Mutating a minibinder against a GatB/YqeY domain-containing protein

The target is a bacterial GatB/YqeY domain-containing protein.

Target sequence: MSLKSQLQSDLTEAMKARDEVKVATLRLLKAATMKFEVSGKEKVEATDDDVLKILKKEVKQRQDSIEQFEAGNRHDLAEIERKQLAVLEGYLPTQMNADELKAIVQAIITGTGTKSPSDMGKVMGLAMKKVAGQADGSMVREMVQKALTAL

Starting binder sequence: GRERERERERDRDEREWEERDHRNEIKYLGARIAWLMQQFMKKRKKFKKKKGKLSEEERERERKQLESIRKQIKRFAEQFFIALEEFIEFMSQ

Structure prediction before any mutation:
């Protein structure tokens, strides 16, 4: 079953359950996917990879709006965004745990012979390639920086 | 009979909930847009007032903040249009 088909099935179930937050979230994600499918010269069918890219964009946009609403003391609007964010995050691939990320970063440092924090960019580039989107970029950066300072 | 009447009653209840759900989505998107527009106007007014007292680095930071709010307004406006289209389609059924 494709991710797009899973999202439609989940939307149907959320409507039956009268889960207002999930319905609103999945309708917007479905609409974003449909907009992608008709955005070019010819209509295309979104792949799982396309849907994941759209999903990640929607996650970032909610994170940004939460920051703006919190800065303006609109905690009621921020809470709505947080609930929708939680629904979207449930569709992201299983994220790498800290032990897995630490092992990858250490292997890169060892394999490259890295001796200094000045190699941050090199290690970071290799680490981001190795994690393949299963770890947040800021988490990878923190782990790399921590590992380099421990040298 | 009674079974058909119960089924029609259930279908009506489901449509009434779905209609309200569409209306709530439009309402919440509208509230986000309205607040962001208010914040944009307030922040722009304050920036114009103190612009000459700010360093160039501070002015650029303020411009980026205004641009970020503008982009979020555009995002919610696009979603609002989609929600309106879906509501109209729902009501046409």
């Amino acid at each position: 079953m494709s991710l797009k088909s899973q999202l439609q099935s989940d939307l149907t179930e959320a409507m039956k359950a009268r889960d207002e937050v999930k319905v609103a979230t999945l309708r917007l994600l479905k609409a974003a996917t449909m907009k992608f499918e008709v955005s070019g010269k010819e209509k295309v069918e979104a792949t799982d990879d396309d849907v994941l890219k759209i999903l990640k964009k929607e996650v970032k946009q909610r994170q940004d709006s939460i920051e703006q609403f919190e800065a303006g003391n609109r905690h009621d609007l921020a809470e709505i965004e947080r609930k929708q964010l939680a629904v979207l995050e449930g569709y992201l691939p299983t994220q790498m745990n800290a032990d897995e990320l630490k092992a990858i970063v250490q292997a890169i440092i060892t394999g490259t012979g890295t001796k200094s924090p000045s190699d941050m960019g090199k290690v970071m580039g290799l680490a981001m390639k190795k994690v393949a989107g299963q770890a947040d970029g800021s988490m990878v950066r923190e782990m790399v920086q921590k590992a380099l300072t421990a040298l | 009979g009674r079974e058909r009447e119960r089924e029609r009653e259930r279908d009506r209840d489901e449509r009434e909930w779905e209609e309200r759900d569409h209306r709530n989505e439009i309402k919440y998107l509208g509230a986000r847009i309205a607040w962001l527009m208010q914040q944009f106007m307030k922040k722009r007014k304050k920036f114009k007032k103190k612009k000459g007292k700010l360093s160039e680095e501070e002015r650029e930071r303020e411009r980026k903040q205004l641009e970020s709010i503008r982009k979020q307004i555009k995002r919610f406006a696009e979603q609002f249009f989609i929600a309106l289209e879906e509501f109209i389609e729902f009501m046409s059924q």

Every structure and every statement about binding here comes from computation, not measurement.

Q: What does S68→G, in the binder's second helix, do to the starting design?

A: Predicted affinity is essentially unchanged, and the starting design remains the incumbent, the best so far. Serine only grazes target Q68, and glycine does the same, so this side chain appears to contribute little.

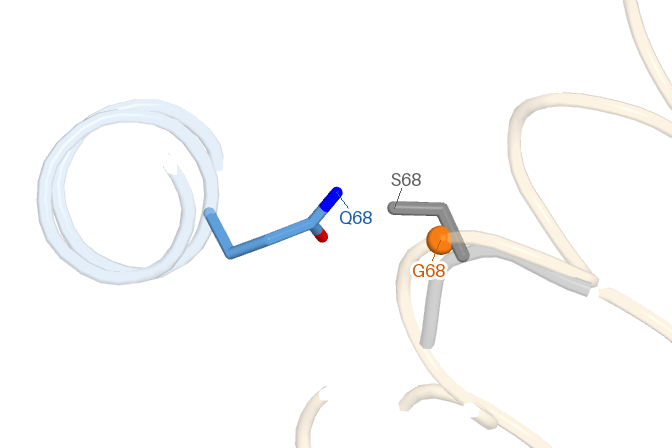
S68→G beside target Q68, with the old side chain in gray, the new one in orange and the target in blue. These views use one predicted model apiece and draw its polar contacts as dashes; a bond that most other predictions lack is treated as absent in the text.

Q: How does F76→A, also in the second helix, fare?

A: Predicted affinity decreases sharply, and the mutation is dropped. Binder F76 rests against target S65, F69 and E81, whereas the alanine variant cannot be placed on the target with confidence. The ring probably fills a space that a methyl group cannot.

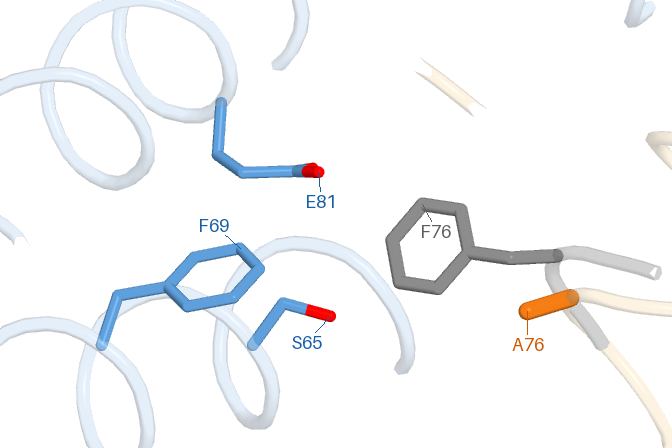
F76→A with target S65, F69 and E81.

Q: What about F76→Y at the same position?

A: Predicted affinity holds level, so F76 stays. Tyrosine still lies against target S65 and forms hydrogen bonds with target S65 and E81, but loses the packing with target F69. Nearby, binder Q79 gains hydrogen bonds to target E58 and Q61, while binder R75 loses its bond to target S65. The gains and losses may cancel.

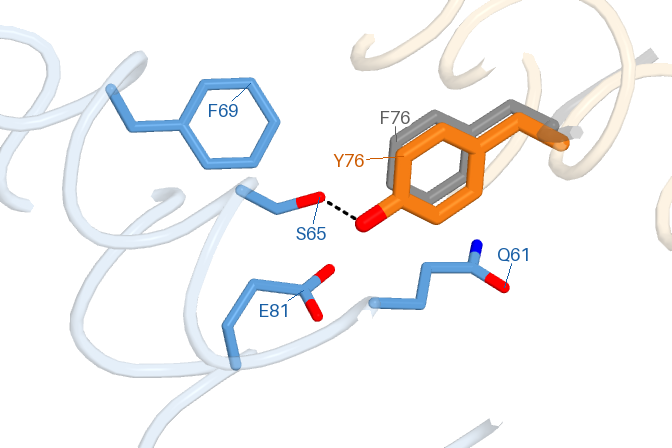
F76→Y with target Q61, S65, F69 and E81.

Q: What follows from E25→A in the first helix?

A: There is no clear change in predicted affinity, and the incumbent stands. The glutamate brushes target A24 and L28, while alanine makes no lasting contact. Binder Q72 also loses its hydrogen bond to the backbone of target Q61, apparently at little cost.

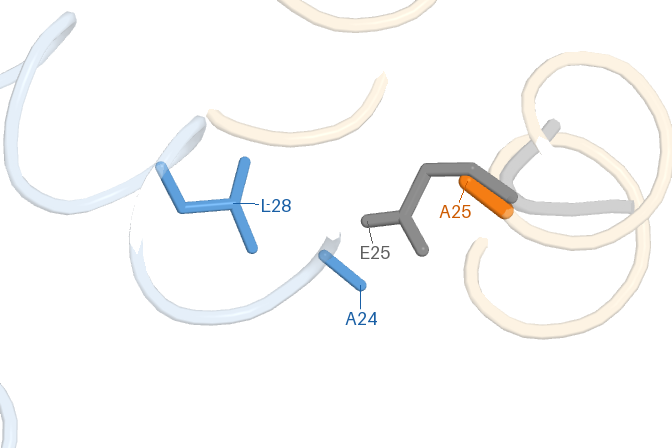
E25→A with target A24 and L28.

Q: How does R32→Y/I69→L, with a mutation in each helix, compare?

A: It brings a large decrease in predicted affinity and is discarded. Binder R32 lies against target F69, L77 and E81 and forms a salt bridge with the last, while binder I69 only skims target Q68. The variant has no reliable modelled pose. A rigid ring may fit poorly where the flexible arginine sits, but either mutation could be responsible.

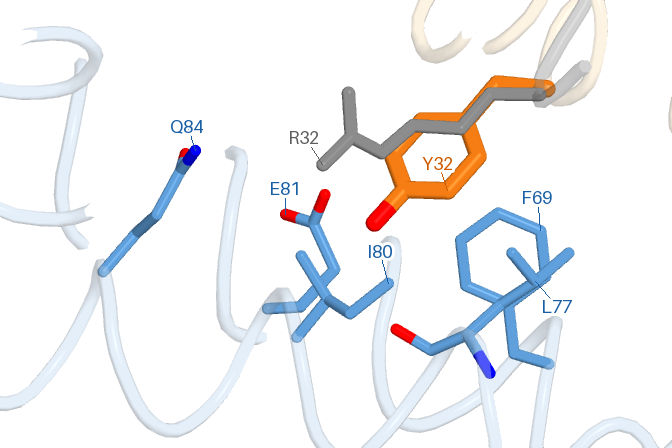
R32→Y with target F69, L77, I80, E81 and Q84.

Q: How does R32→L/E86→L, again with a mutation in each helix, compare?

A: Predicted affinity increases, and this variant becomes the incumbent. Binder L32 gives up the salt bridge to target E81 but keeps a nonpolar contact with target L77. Binder L86 settles against target R27, which the glutamate hardly reaches. Hydrophobic packing may outweigh the losses, which include binder L36's contact with target F69, though neither leucine can be credited alone.

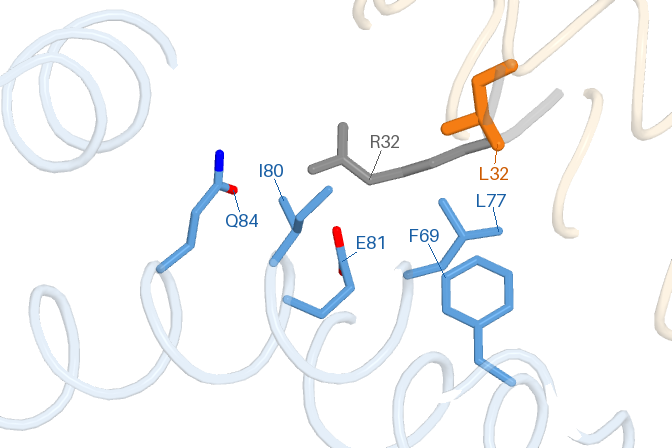
R32→L with target F69, L77, I80, E81 and Q84.

Q: What is the effect of E18→R in the first helix?

A: Predicted affinity decreases, so E18 is retained. The glutamate sits against target M15 and forms a salt bridge with target R27, while arginine holds no steady contact. Reversing the charge probably turns attraction to target R27 into repulsion.

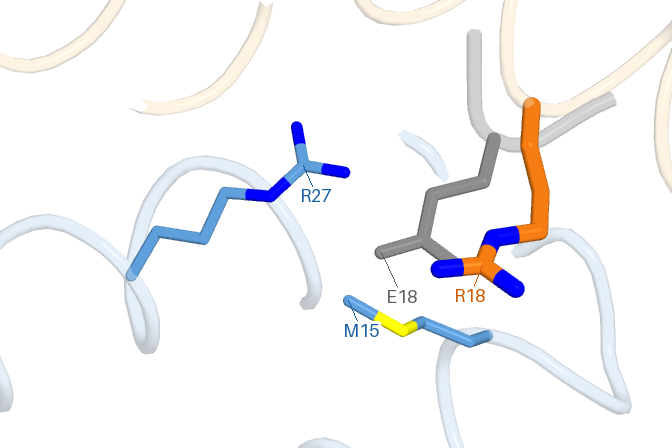
E18→R with target M15 and R27.

Q: What happens with Y28→F/R75→L, in the first and second helices?

A: Predicted affinity decreases steeply, and neither mutation is kept. Binder Y28 leans on target I80. Binder R75, though close to the like charge of target R62, packs against target Q61, donates a hydrogen bond to target S65 and pairs with target E81. The variant finds no dependable binding position. Losing the arginine's polar network is a plausible cause, but the missing tyrosine hydroxyl may also matter.

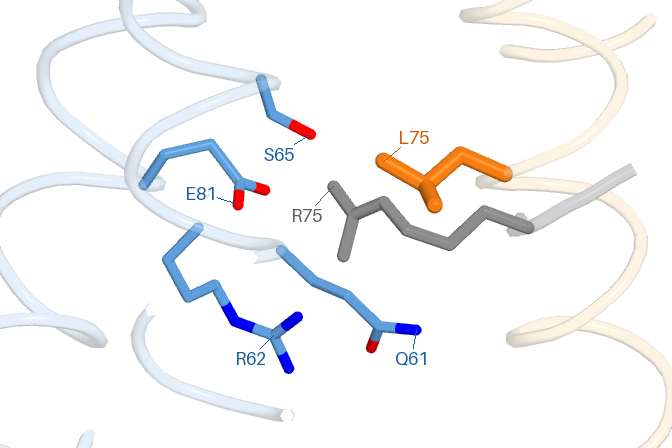
R75→L with target Q61, R62, S65 and E81.

Q: What does S68→N do in the second helix?

A: It leaves predicted affinity about the same and is not adopted. A glancing contact with target Q68 becomes a backbone hydrogen bond, which may be worth little more than the bonds to water it replaces.

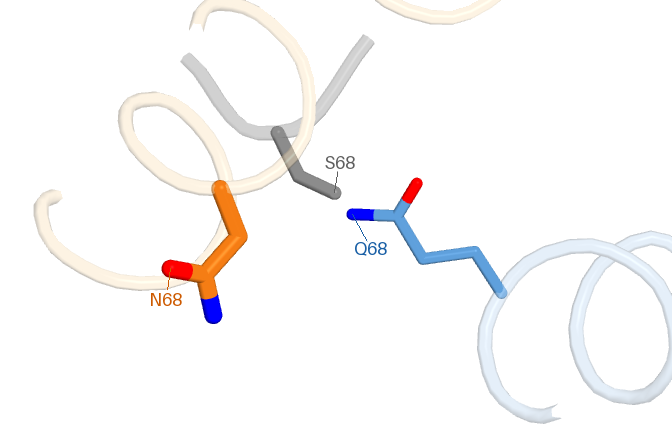
S68→N with target Q68.

Q: How does E25→I in the first helix turn out?

A: Predicted affinity decreases, leaving the incumbent in place. Isoleucine packs against target A24, which the glutamate only grazes, and binder Y28 gains a hydrogen bond to target E81. However, binder L32 loses its packing with target L77, and binder R75 its salt bridge with target E81. The branched side chain may shift the binder away from more valuable contacts.

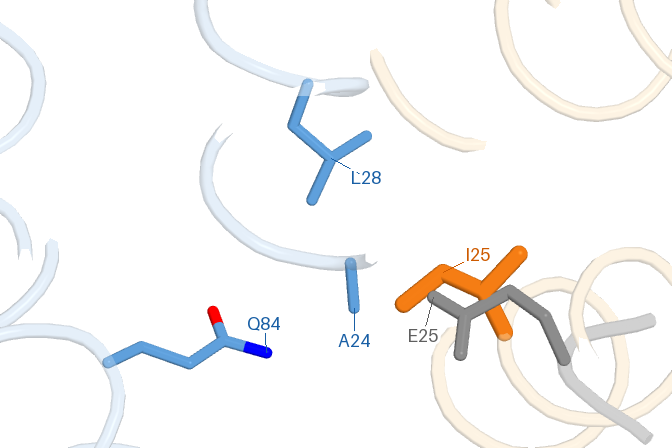
E25→I with target A24, L28 and Q84.

Q: What comes of E18→A/F76→S, spanning both helices?

A: A large decrease in predicted affinity rules the pair out. The side chains that meet target M15 and R27 (binder E18) and target F69 (binder F76) are both cut short, and no trustworthy pose emerges. This agrees with the result for F76→A, although each mutation's share is unknown.

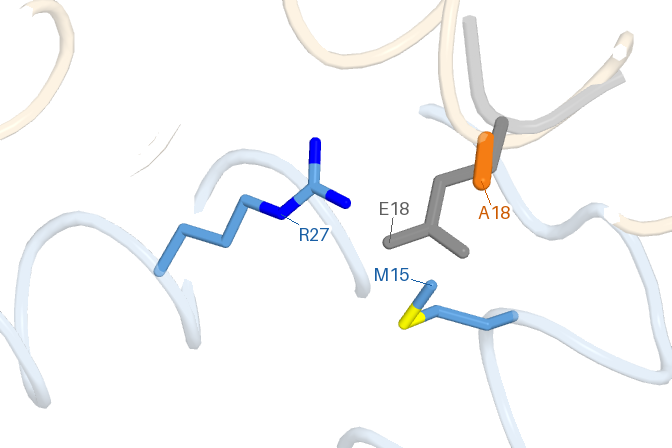
E18→A with target M15 and R27.

Q: How does Q72→S in the second helix fare?

A: Predicted affinity increases, and S72 joins the incumbent. Glutamine packs against target Q68, whereas serine forms a hydrogen bond with it. Binder R75 also gains a hydrogen bond to the backbone of target Q61. The shorter polar side chain may let the helices sit together more comfortably.

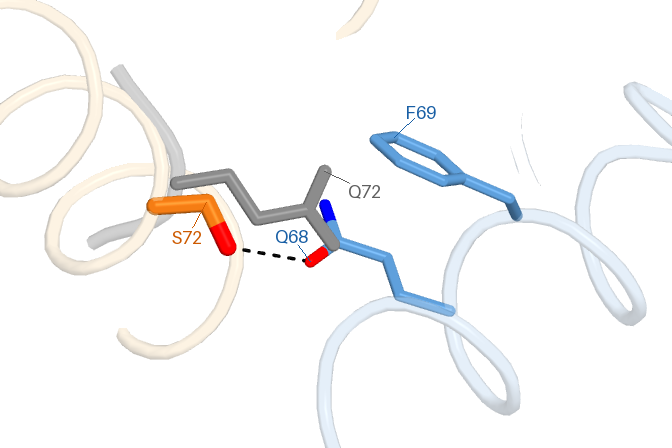
Q72→S with target Q68 and F69.

Q: What is the result of E18→S/L32→E, both in the first helix?

A: Predicted affinity decreases greatly, and the variant is set aside. In the incumbent, binder E18 engages target M15 and R27, and binder L32 covers target F69 and L77. The variant's placement is uncertain. Removing a salt bridge and putting a charge on a nonpolar patch could each contribute.

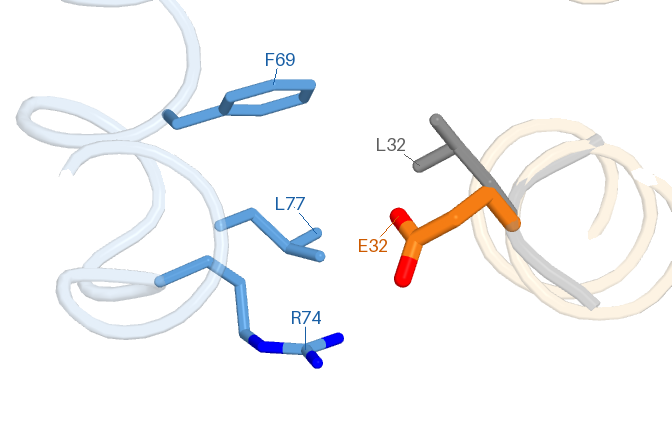
L32→E, with the variant laid onto the earlier design's pose, beside target F69, R74 and L77.

Q: What does Q79→E do in the second helix?

A: It increases predicted affinity and is carried forward. Glutamate is shaped much like glutamine and keeps the contact with target L28, while adding a salt bridge to target R62. That attraction seems to outweigh both the nearby negative charge of target E58 and the loss of binder R75's hydrogen bond to the backbone of target Q61.

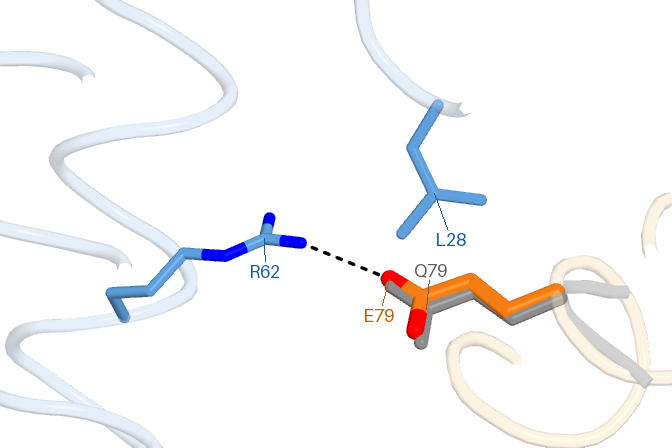
Q79→E with target L28 and R62.

Q: What happens with Y28→I in the first helix?

A: The decrease in predicted affinity is large, so Y28 stays. Tyrosine lies across target L77 and I80, but isoleucine makes no stable contact, and binder W35 also loses its packing with target L77. Being hydrophobic is apparently not enough here without the reach of the ring.

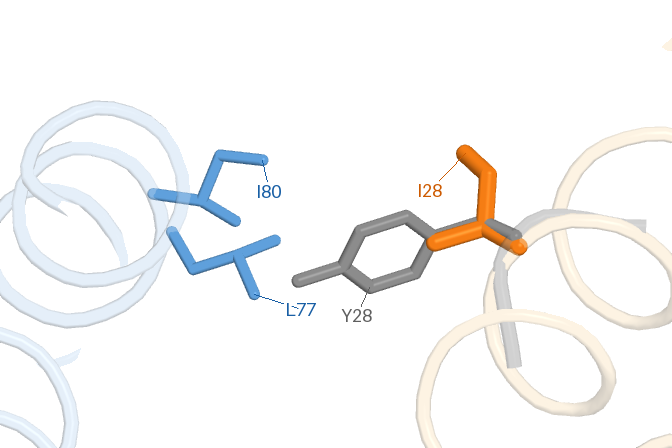
Y28→I with target L77 and I80.

Q: How does N24→K/K42→S, both in the first helix, compare?

A: Predicted affinity hardly moves, and the incumbent is unchanged. Neither original residue contacts the target steadily, nor does the new serine. Binder K24 gains a salt bridge to target E20, but the contacts do not explain why this brings no benefit.

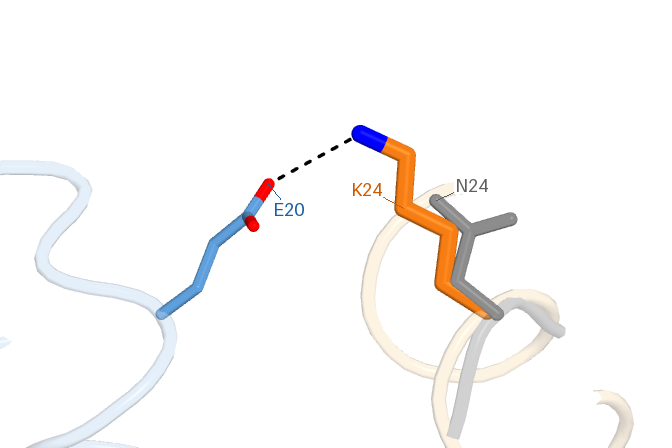
N24→K with target E20.

Q: What follows from I88→K, near the end of the second helix?

A: Predicted affinity stays much as it is, and the mutation is not kept. Neither side chain has a lasting contact with the target, which probably explains why the added charge is tolerated.

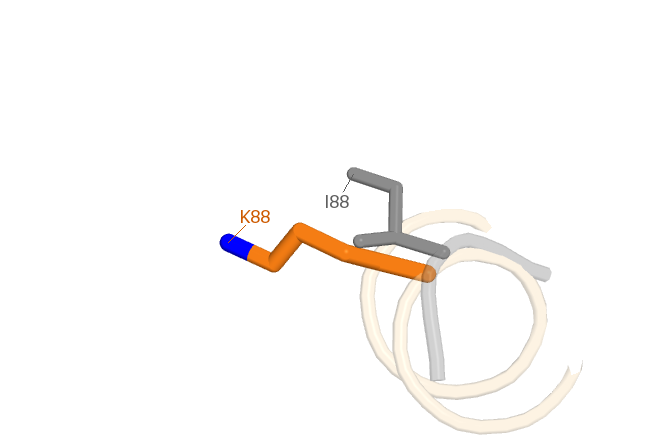
I88→K, with no target residue close enough to be drawn.

Q: What is the effect of E7→M/E85→Q, in the first and second helices?

A: No appreciable change in predicted affinity results, so the incumbent remains. Both positions lack steady target contacts before and after mutation, suggesting that these charges matter little to the interface.

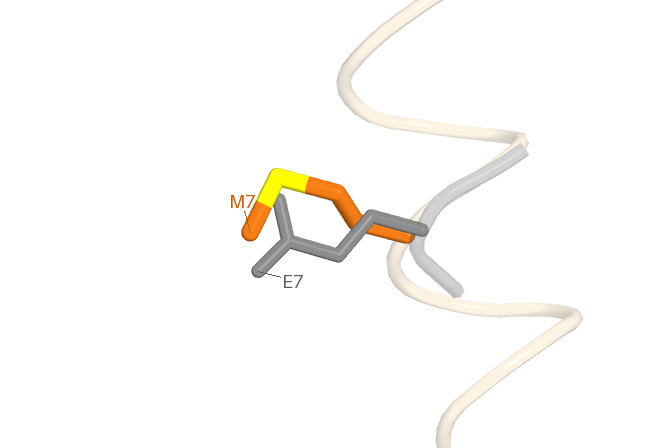
E7→M, with no target residue close enough to be drawn.

The best design overall carries R32→L/Q72→S/Q79→E/E86→L, and its predicted affinity is far higher than that of the starting design, with a confidently modelled interface.

Final binder sequence: GRERERERERDRDEREWEERDHRNEIKYLGALIAWLMQQFMKKRKKFKKKKGKLSEEERERERKQLESIRKSIKRFAEEFFIALELFIEFMSQ

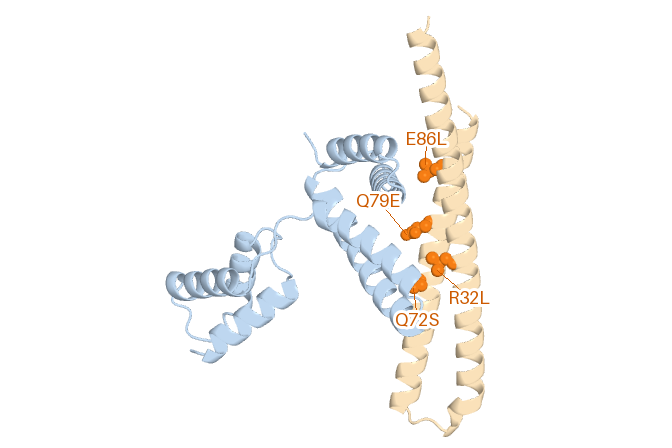
The final complex, with the target in pale blue, the binder in pale orange and the side chains that differ from the start as orange spheres.

The predictions favor a binder that covers the target's nonpolar patch of F69, L77 and I80. On the binder, that means tyrosine at 28, leucine at 32 and an aromatic ring at 76, where phenylalanine and tyrosine do about equally well. Binder W35 shares this patch but is untested. Leucine at binder position 86 packs against target R27, though its benefit is seen only together with binder L32.

Around that patch, the predictions favor matched polar partners: glutamate at binder position 18 for target R27, glutamate at 79 for target R62, a small hydrogen-bonding serine at 72 for target Q68, and probably arginine at 75 for target S65 and E81. They argue against small side chains at binder position 76, isoleucine at 25 or 28, and a positive charge at 18. Tyrosine and glutamate at 32 are suspect too, though each appears only alongside another mutation. Changes away from the interface leave predicted affinity level, and an added hydrogen bond or salt bridge does not always increase it.